Student: What is the starting design, and how does it sit on its target, the flagellar assembly factor FliW from Actinomycetota?

Target: MSVPDEPRVLRFRDGIPGFPTALRFVLSDLTDDGTFQLLTNVEDPSLALVVASPWLFFPDYTPELPVGDQVVLGIDRPEEAVLFCTVIADDETEALHLNLRAPFVLNARTLAARQVVLEDTGLPLRATVTAGG

Starting binder: SGEEEEEERMRRLFRAIYRLIKLMPELRPALYRLYKELKAEVGDDEEELEERIAEMLLERYRRMLRRFLAQ

Modelled complex:
Amino acid sequence: MSVPDEPRVLRFRDGIPGFPTALRFVLSDLTDDGTFQLLTNVEDPSLALVVASPWLFFPDYTPELPVGDQVVLGIDRPEEAVLFCTVIADDETEALHLNLRAPFVLNARTLAARQVVLEDTGLPLRATVTAGG
Amino acid sequence: SGEEEEEERMRRLFRAIYRLIKLMPELRPALYRLYKELKAEVGDDEEELEERIAEMLLERYRRMLRRFLAQ
């Protein structure tokens, strides 16, 4: 049995791409063990995204966080960063996709967060999730 | 389009999440309690079970949104 945690407020100082006024989000467990979570904007709760850890589905995912984003987030060591990606379903096939190109990056100590568009153009915006490759 | 179209999109997403969890045994703890309860009610009708699970996830989604609107 999972115990519900109190919501933590994540601070996005510049909002997220396309929503510059979306400064504060809460991350809540959608599934009992938090495998899928809901990232909800405090200022406008209709802005809510389903997110998940990319390594659950893409174990070889090797994002390189630009130094400027590391500085803004105050990340000095890799273990301080938590990454999660948006999850969507294709309207016709209902296949799940993750946005591996623009992960959310969280400093777990301070709760500073940022959606970072990575420079590696080979990373897909809609990476298809497949069960047991 | 509006709120109804968004809820239908979310329902499709939650169905897809359940299907993925069914196919990946390591993810089964994510919905274990909900699956067990609804399976006991629905039995072997897998299509109905899928719809019931998606609806329960949609209700969790609605409840999470209402928490913020109440503030």

Tutor: It is a 71-residue minibinder with three helices. Helix 1 lays L13, I17 and L20 on a hydrophobic surface that includes FliW's F36, V50, F57, V87 and L96, while its arginines pair with FliW's D91 and E94. Helix 2 meets the target around F57 and T31, and helix 3 runs from the target's L30 to P45. Every structure here is computed, and each effect on binding reflects a prediction model's assessment of the interface, not a measurement. Each variant is compared with the incumbent, the best design so far.

Student: In helix 3, the binder's F68 rests on FliW's V26, T40 and P45. What does F68Y do?

Tutor: Predicted affinity holds steady, so the incumbent stays. Tyrosine keeps only V26, which suggests the other contacts contribute little.

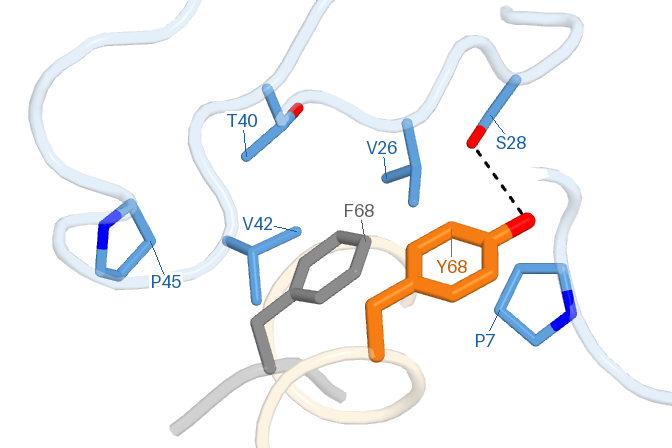
F68Y near FliW's V26, T40 and P45, with the old side chain gray, the new one orange and target residues blue. Here and below, any dashes link polar atoms that lie close in one sampled model; some don't hold up in repeat predictions, and the text doesn't count them.

Student: M24, in the loop after helix 1, touches the target's F57 and A131. How about M24F?

Tutor: Predicted affinity falls sharply, and the binder cannot be placed reliably. A rigid ring may not fit where flexible methionine does.

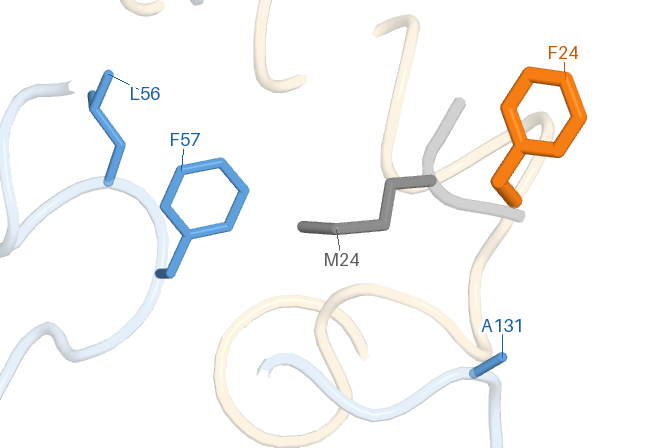
M24F with FliW's L56, F57 and A131.

Student: And I17L, where helix 1 presses on FliW's F36 and L96?

Tutor: Predicted affinity falls, and the binding arrangement becomes uncertain. Leucine is the same size but branches farther from the backbone, so shape probably matters here.

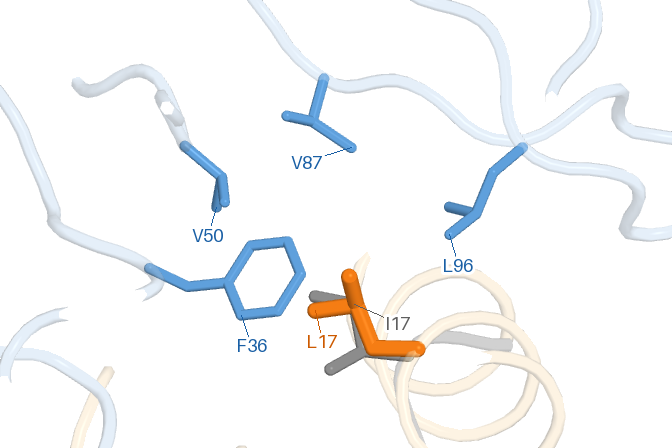
I17L among FliW's F36, V50, V87 and L96.

Student: L23, at the end of helix 1, leans on the target's A131. What happens with L23R?

Tutor: Predicted affinity rises, making this the incumbent. Arginine only grazes A131, so contacts don't explain the gain. A charged side chain may suit this edge beside an acidic target.

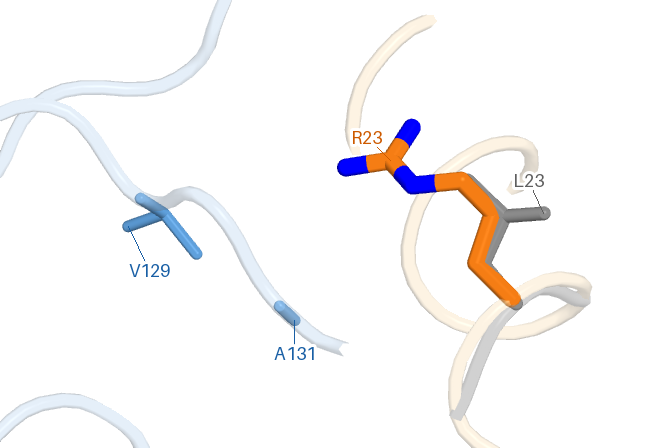
L23R beside FliW's V129 and A131.

Student: What about A16F? That helix 1 alanine lies against FliW's E94 and L96.

Tutor: There is a steep fall in predicted affinity, with no dependable placement. The helix likely sits too close to leave room for a ring.

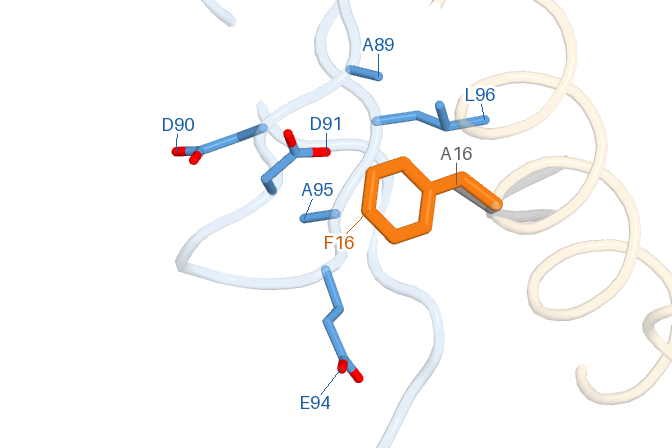
A16F near FliW's A89, D91, E94 and L96.

Student: In helix 2, L27 contacts the target's F57. How does L27N fare?

Tutor: Predicted affinity falls a long way, and the model finds no convincing arrangement. A short polar amide is probably a poor substitute for leucine against an aromatic ring.

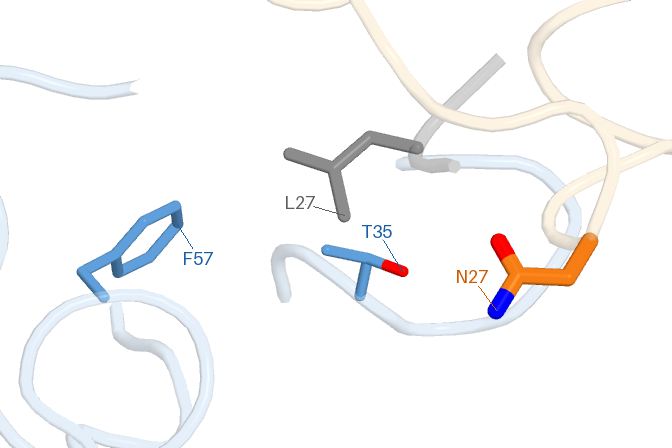
L27N, overlaid on the incumbent's pose, with FliW's T35 and F57.

Student: Suppose L20F, R23K and L65E come together. L20 sits on FliW's F57, L96 and V129, R23 brushes A131, and L65 in helix 3 touches P45.

Tutor: Predicted affinity falls. F20 keeps leucine's partners and adds A131, K23 rests on A131, and E65 stays on P45. The binder's Y61 gains the target's A48, but M24 and L27 lose F57, and M64 loses L38. The larger ring may displace its neighbours, though no single edit can be blamed.

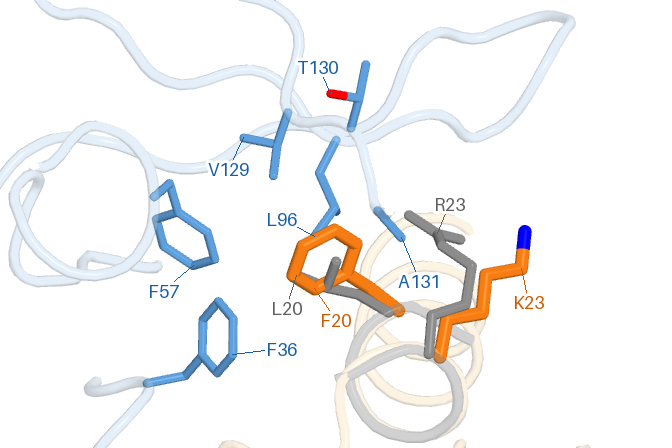
L20F and R23K near FliW's F57, L96, V129 and A131.

Student: What if L65, on the target's P45, is changed alone, as L65K?

Tutor: This raises predicted affinity, and K65 joins R23 in the incumbent. Lysine keeps P45 and also reaches A48. Its long chain plausibly supplies the packing while its charged tip stays in water.

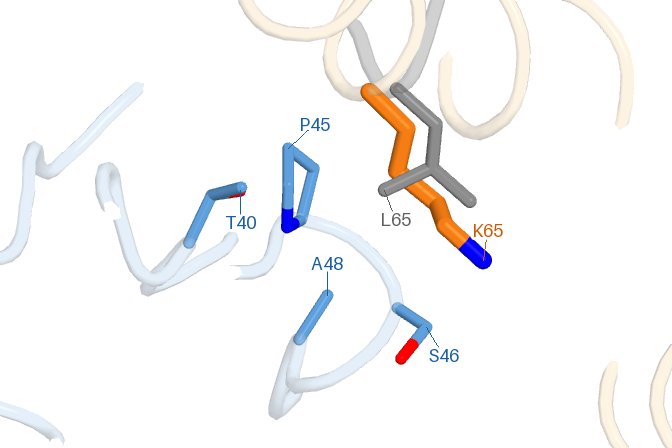
L65K with FliW's T40, P45, S46 and A48.

Student: How do I17L, I21L and L27F do together? I17 touches FliW's F36 and L96, I21 in helix 1 touches F36, and L27 touches F57.

Tutor: Predicted affinity falls heavily. Both new leucines contact F36, but L17 misses L96, while F27 spreads over T35, L56 and F57. The binder's A30 loses a backbone hydrogen bond to the target's D33, and L31 leaves T31. I17L is unfavorable alone, and the ring may also shift helix 2.

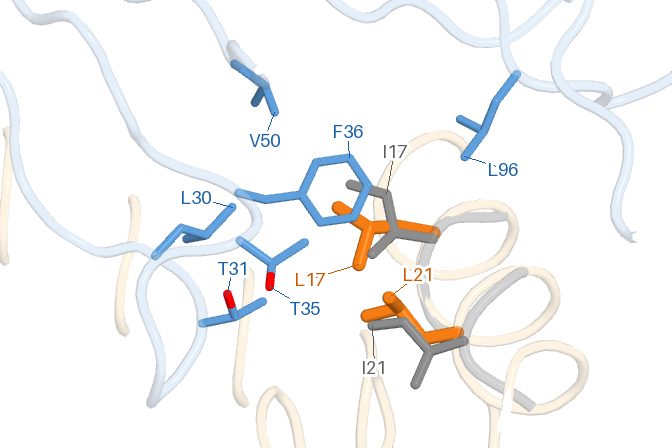
I17L and I21L near FliW's F36, V50 and L96.

Student: Take L13E, Y32K and R33A. L13 nestles among the target's V50, V87, I88 and A89, while Y32 and R33 in helix 2 skim its D32.

Tutor: The fall in predicted affinity is large. E13 retains only A89, while K32 and A33 still skim D32. The binder's R15 and A16 lose E94 and R23 loses A131, although R19 gains packing on E94 and Y61 on A48. A charge in the hydrophobic patch is the likeliest cause, but it isn't isolated.

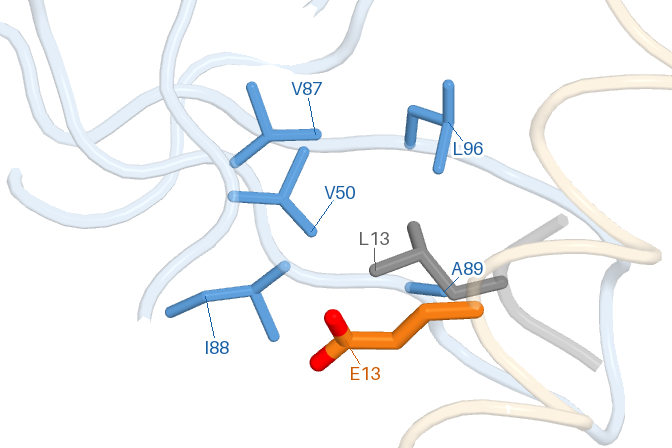
L13E among FliW's V50, V87, I88, A89 and L96.

Student: E26 in helix 2 has no lasting contact with FliW. What comes of E26G?

Tutor: Predicted affinity falls. Glycine has no steady partner either, so contacts offer no explanation. Its flexibility may destabilize the helix that presents L27.

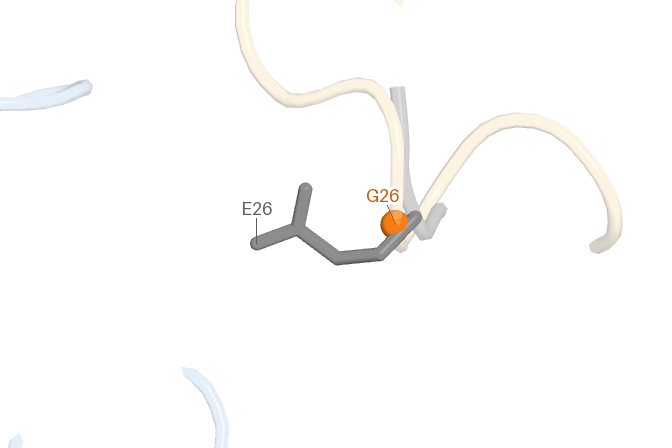
E26G, with no target residue near enough to draw.

Student: And R33A alone, given that the arginine lightly touches the target's D32?

Tutor: Predicted affinity is essentially unchanged, and the edit isn't kept. Alanine makes the same faint contact. This side chain seems dispensable, pointing to the other edits in the L13E variant.

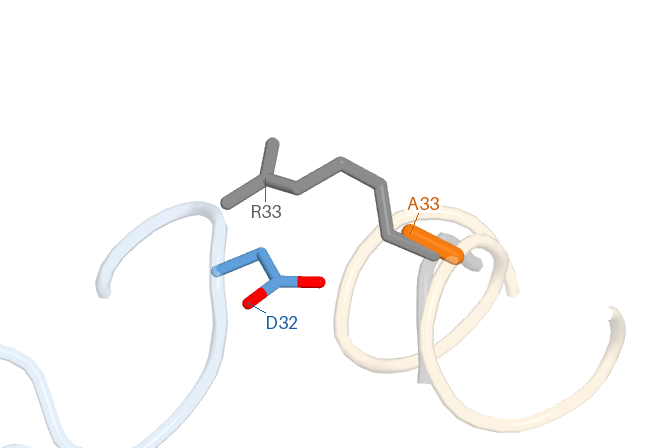
R33A beside FliW's D32.

Student: K65 lies on FliW's P45 and A48. What does K65R give?

Tutor: About the same predicted affinity, so lysine stays. Arginine keeps A48 and hydrogen bonds to P45's backbone, while the binder's A16 loses E94. Either long, positive side chain appears to serve.

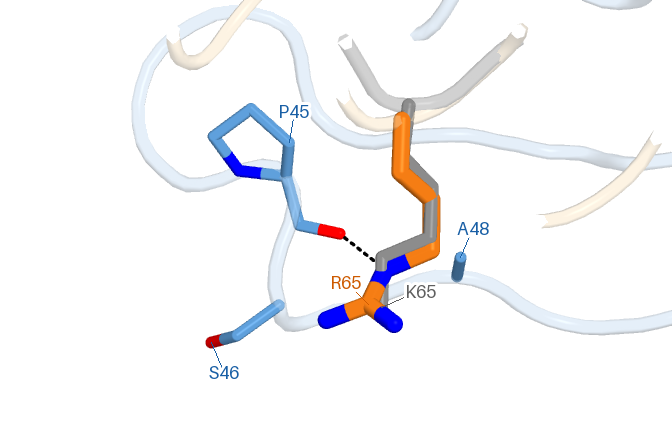
K65R with FliW's P45, S46 and A48.

Student: Near the end of helix 3, L69 also meets the target's P45. What about L69D?

Tutor: Predicted affinity stays level, and the incumbent stands. Aspartate hardly reaches P45, so leucine's packing there is probably worth little.

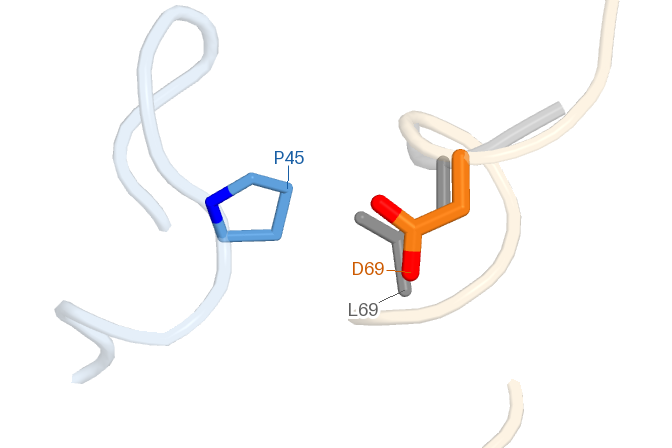
L69D next to FliW's P45.

Student: R60 in helix 3 hydrogen bonds to the backbone of FliW's L30 and forms a salt bridge with its D32. How does R60N turn out?

Tutor: Predicted affinity falls markedly. Both interactions vanish, leaving a glancing touch on L30. Asparagine can donate hydrogen bonds, but it likely lacks the reach and charge needed.

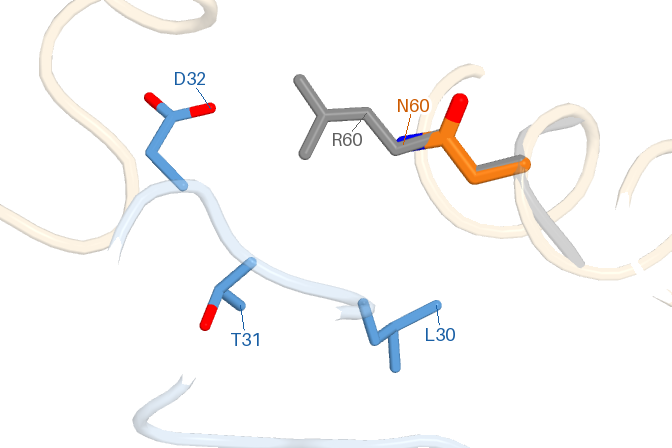
R60N by FliW's L30, T31 and D32.

Student: The binder's L31, in helix 2, rests on the target's T31. What follows from L31E?

Tutor: A large fall in predicted affinity, and no trustworthy placement. Glutamate may be repelled by FliW's D32 and D33, or the binder's own packing may suffer without leucine.

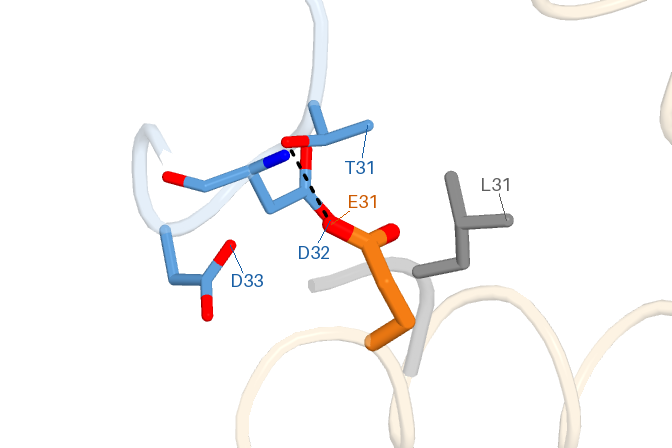
L31E near FliW's T31, D32 and D33.

Student: Back at R60, with its links to FliW's L30 and D32, what does R60D do?

Tutor: Predicted affinity falls steeply. Aspartate just brushes L30, and the binder also loses A30's hydrogen bond to D33 and M64's contact with S28. As with asparagine, the missing long, positive side chain is the likely reason.

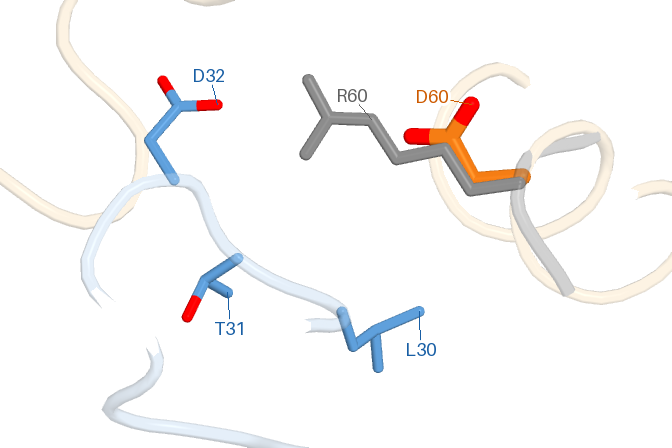
R60D with FliW's L30, T31 and D32.

Student: F14 in helix 1 sits against the target's L30. How about F14D?

Tutor: Predicted affinity falls far, and the binder's position is left in doubt. Replacing a large hydrophobic ring with a small charged group could damage both the interface and the binder's core.

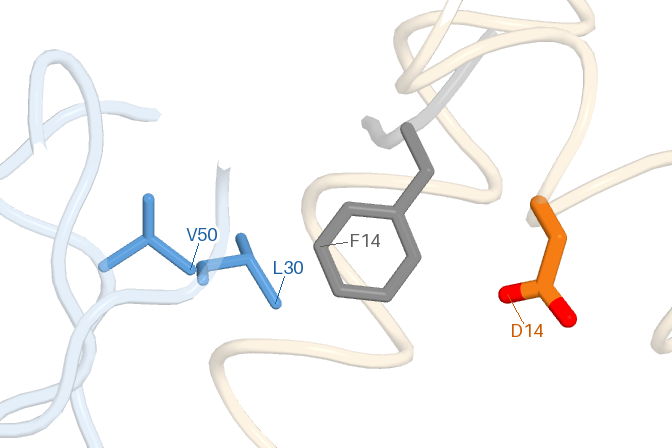
F14D, overlaid on the incumbent's pose, with FliW's L30 and V50.

Student: What about I21A, F68Y and L69E together? I21 touches FliW's F36, F68 now touches V26, T40, V42 and P45, and L69 touches P45.

Tutor: Predicted affinity rises, and all three edits enter the incumbent. A21 has no steady partner, Y68 keeps V26 and P45, and E69 keeps P45. The binder's M24 gains L56, while R23 loses A131, L31 loses T31 and K65 loses P45. Less bulk at 21 may let its neighbours settle, but the contacts give no clear explanation. F68Y alone is neutral in the starting design, and no edit can claim the credit.

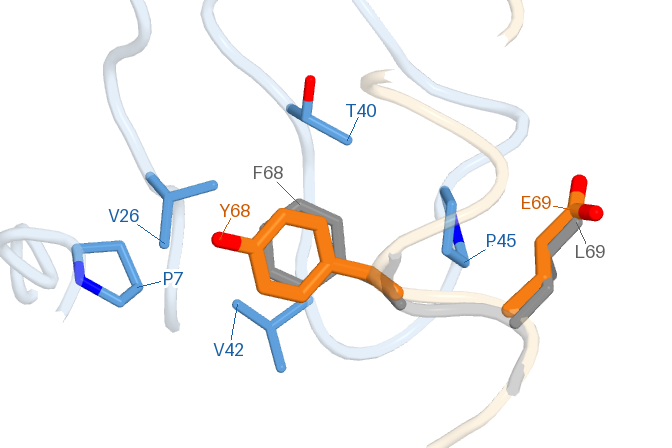
F68Y and L69E near FliW's V26, T40, V42 and P45.

Student: Which design is best overall?

Tutor: That one, carrying I21A, L23R, L65K, F68Y and L69E. Its predicted affinity is far above the start's, and its interface is modelled with confidence.

Final binder: SGEEEEEERMRRLFRAIYRLAKRMPELRPALYRLYKELKAEVGDDEEELEERIAEMLLERYRRMKRRYEAQ

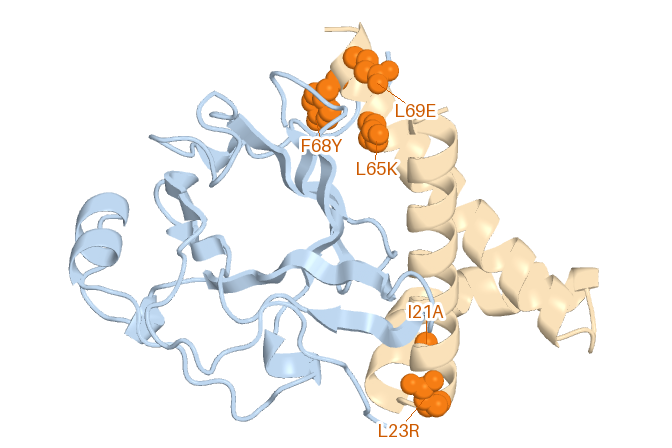
The final complex, with FliW pale blue, the binder pale orange and side chains that differ from the start as orange spheres.

Student: So what does this target want from a binder?

Tutor: The predictions favor a closely fitted hydrophobic centre. That means binder F14 on FliW's L30, I17 on F36 and L96, small A16 against L96, and M24 and L27 around F57. L13 and L20 also look worth keeping, though they change only alongside other edits. They favor leucine over glutamate at binder position 31 too.

Around that centre, they favor R60 for its hold on FliW's L30 backbone and D32. The binder's R12, R15 and R19 keep salt bridges to D91 and E94, though their value is untested. At the edges, arginine suits binder position 23 and lysine or arginine suits 65, while 33, 68 and 69 tolerate change and 21 can be small in the final combination.

The things to avoid are rings at 16 or 24, leucine at 17, polar or charged replacements for the central hydrophobic residues, a short side chain at 60, and glycine at 26.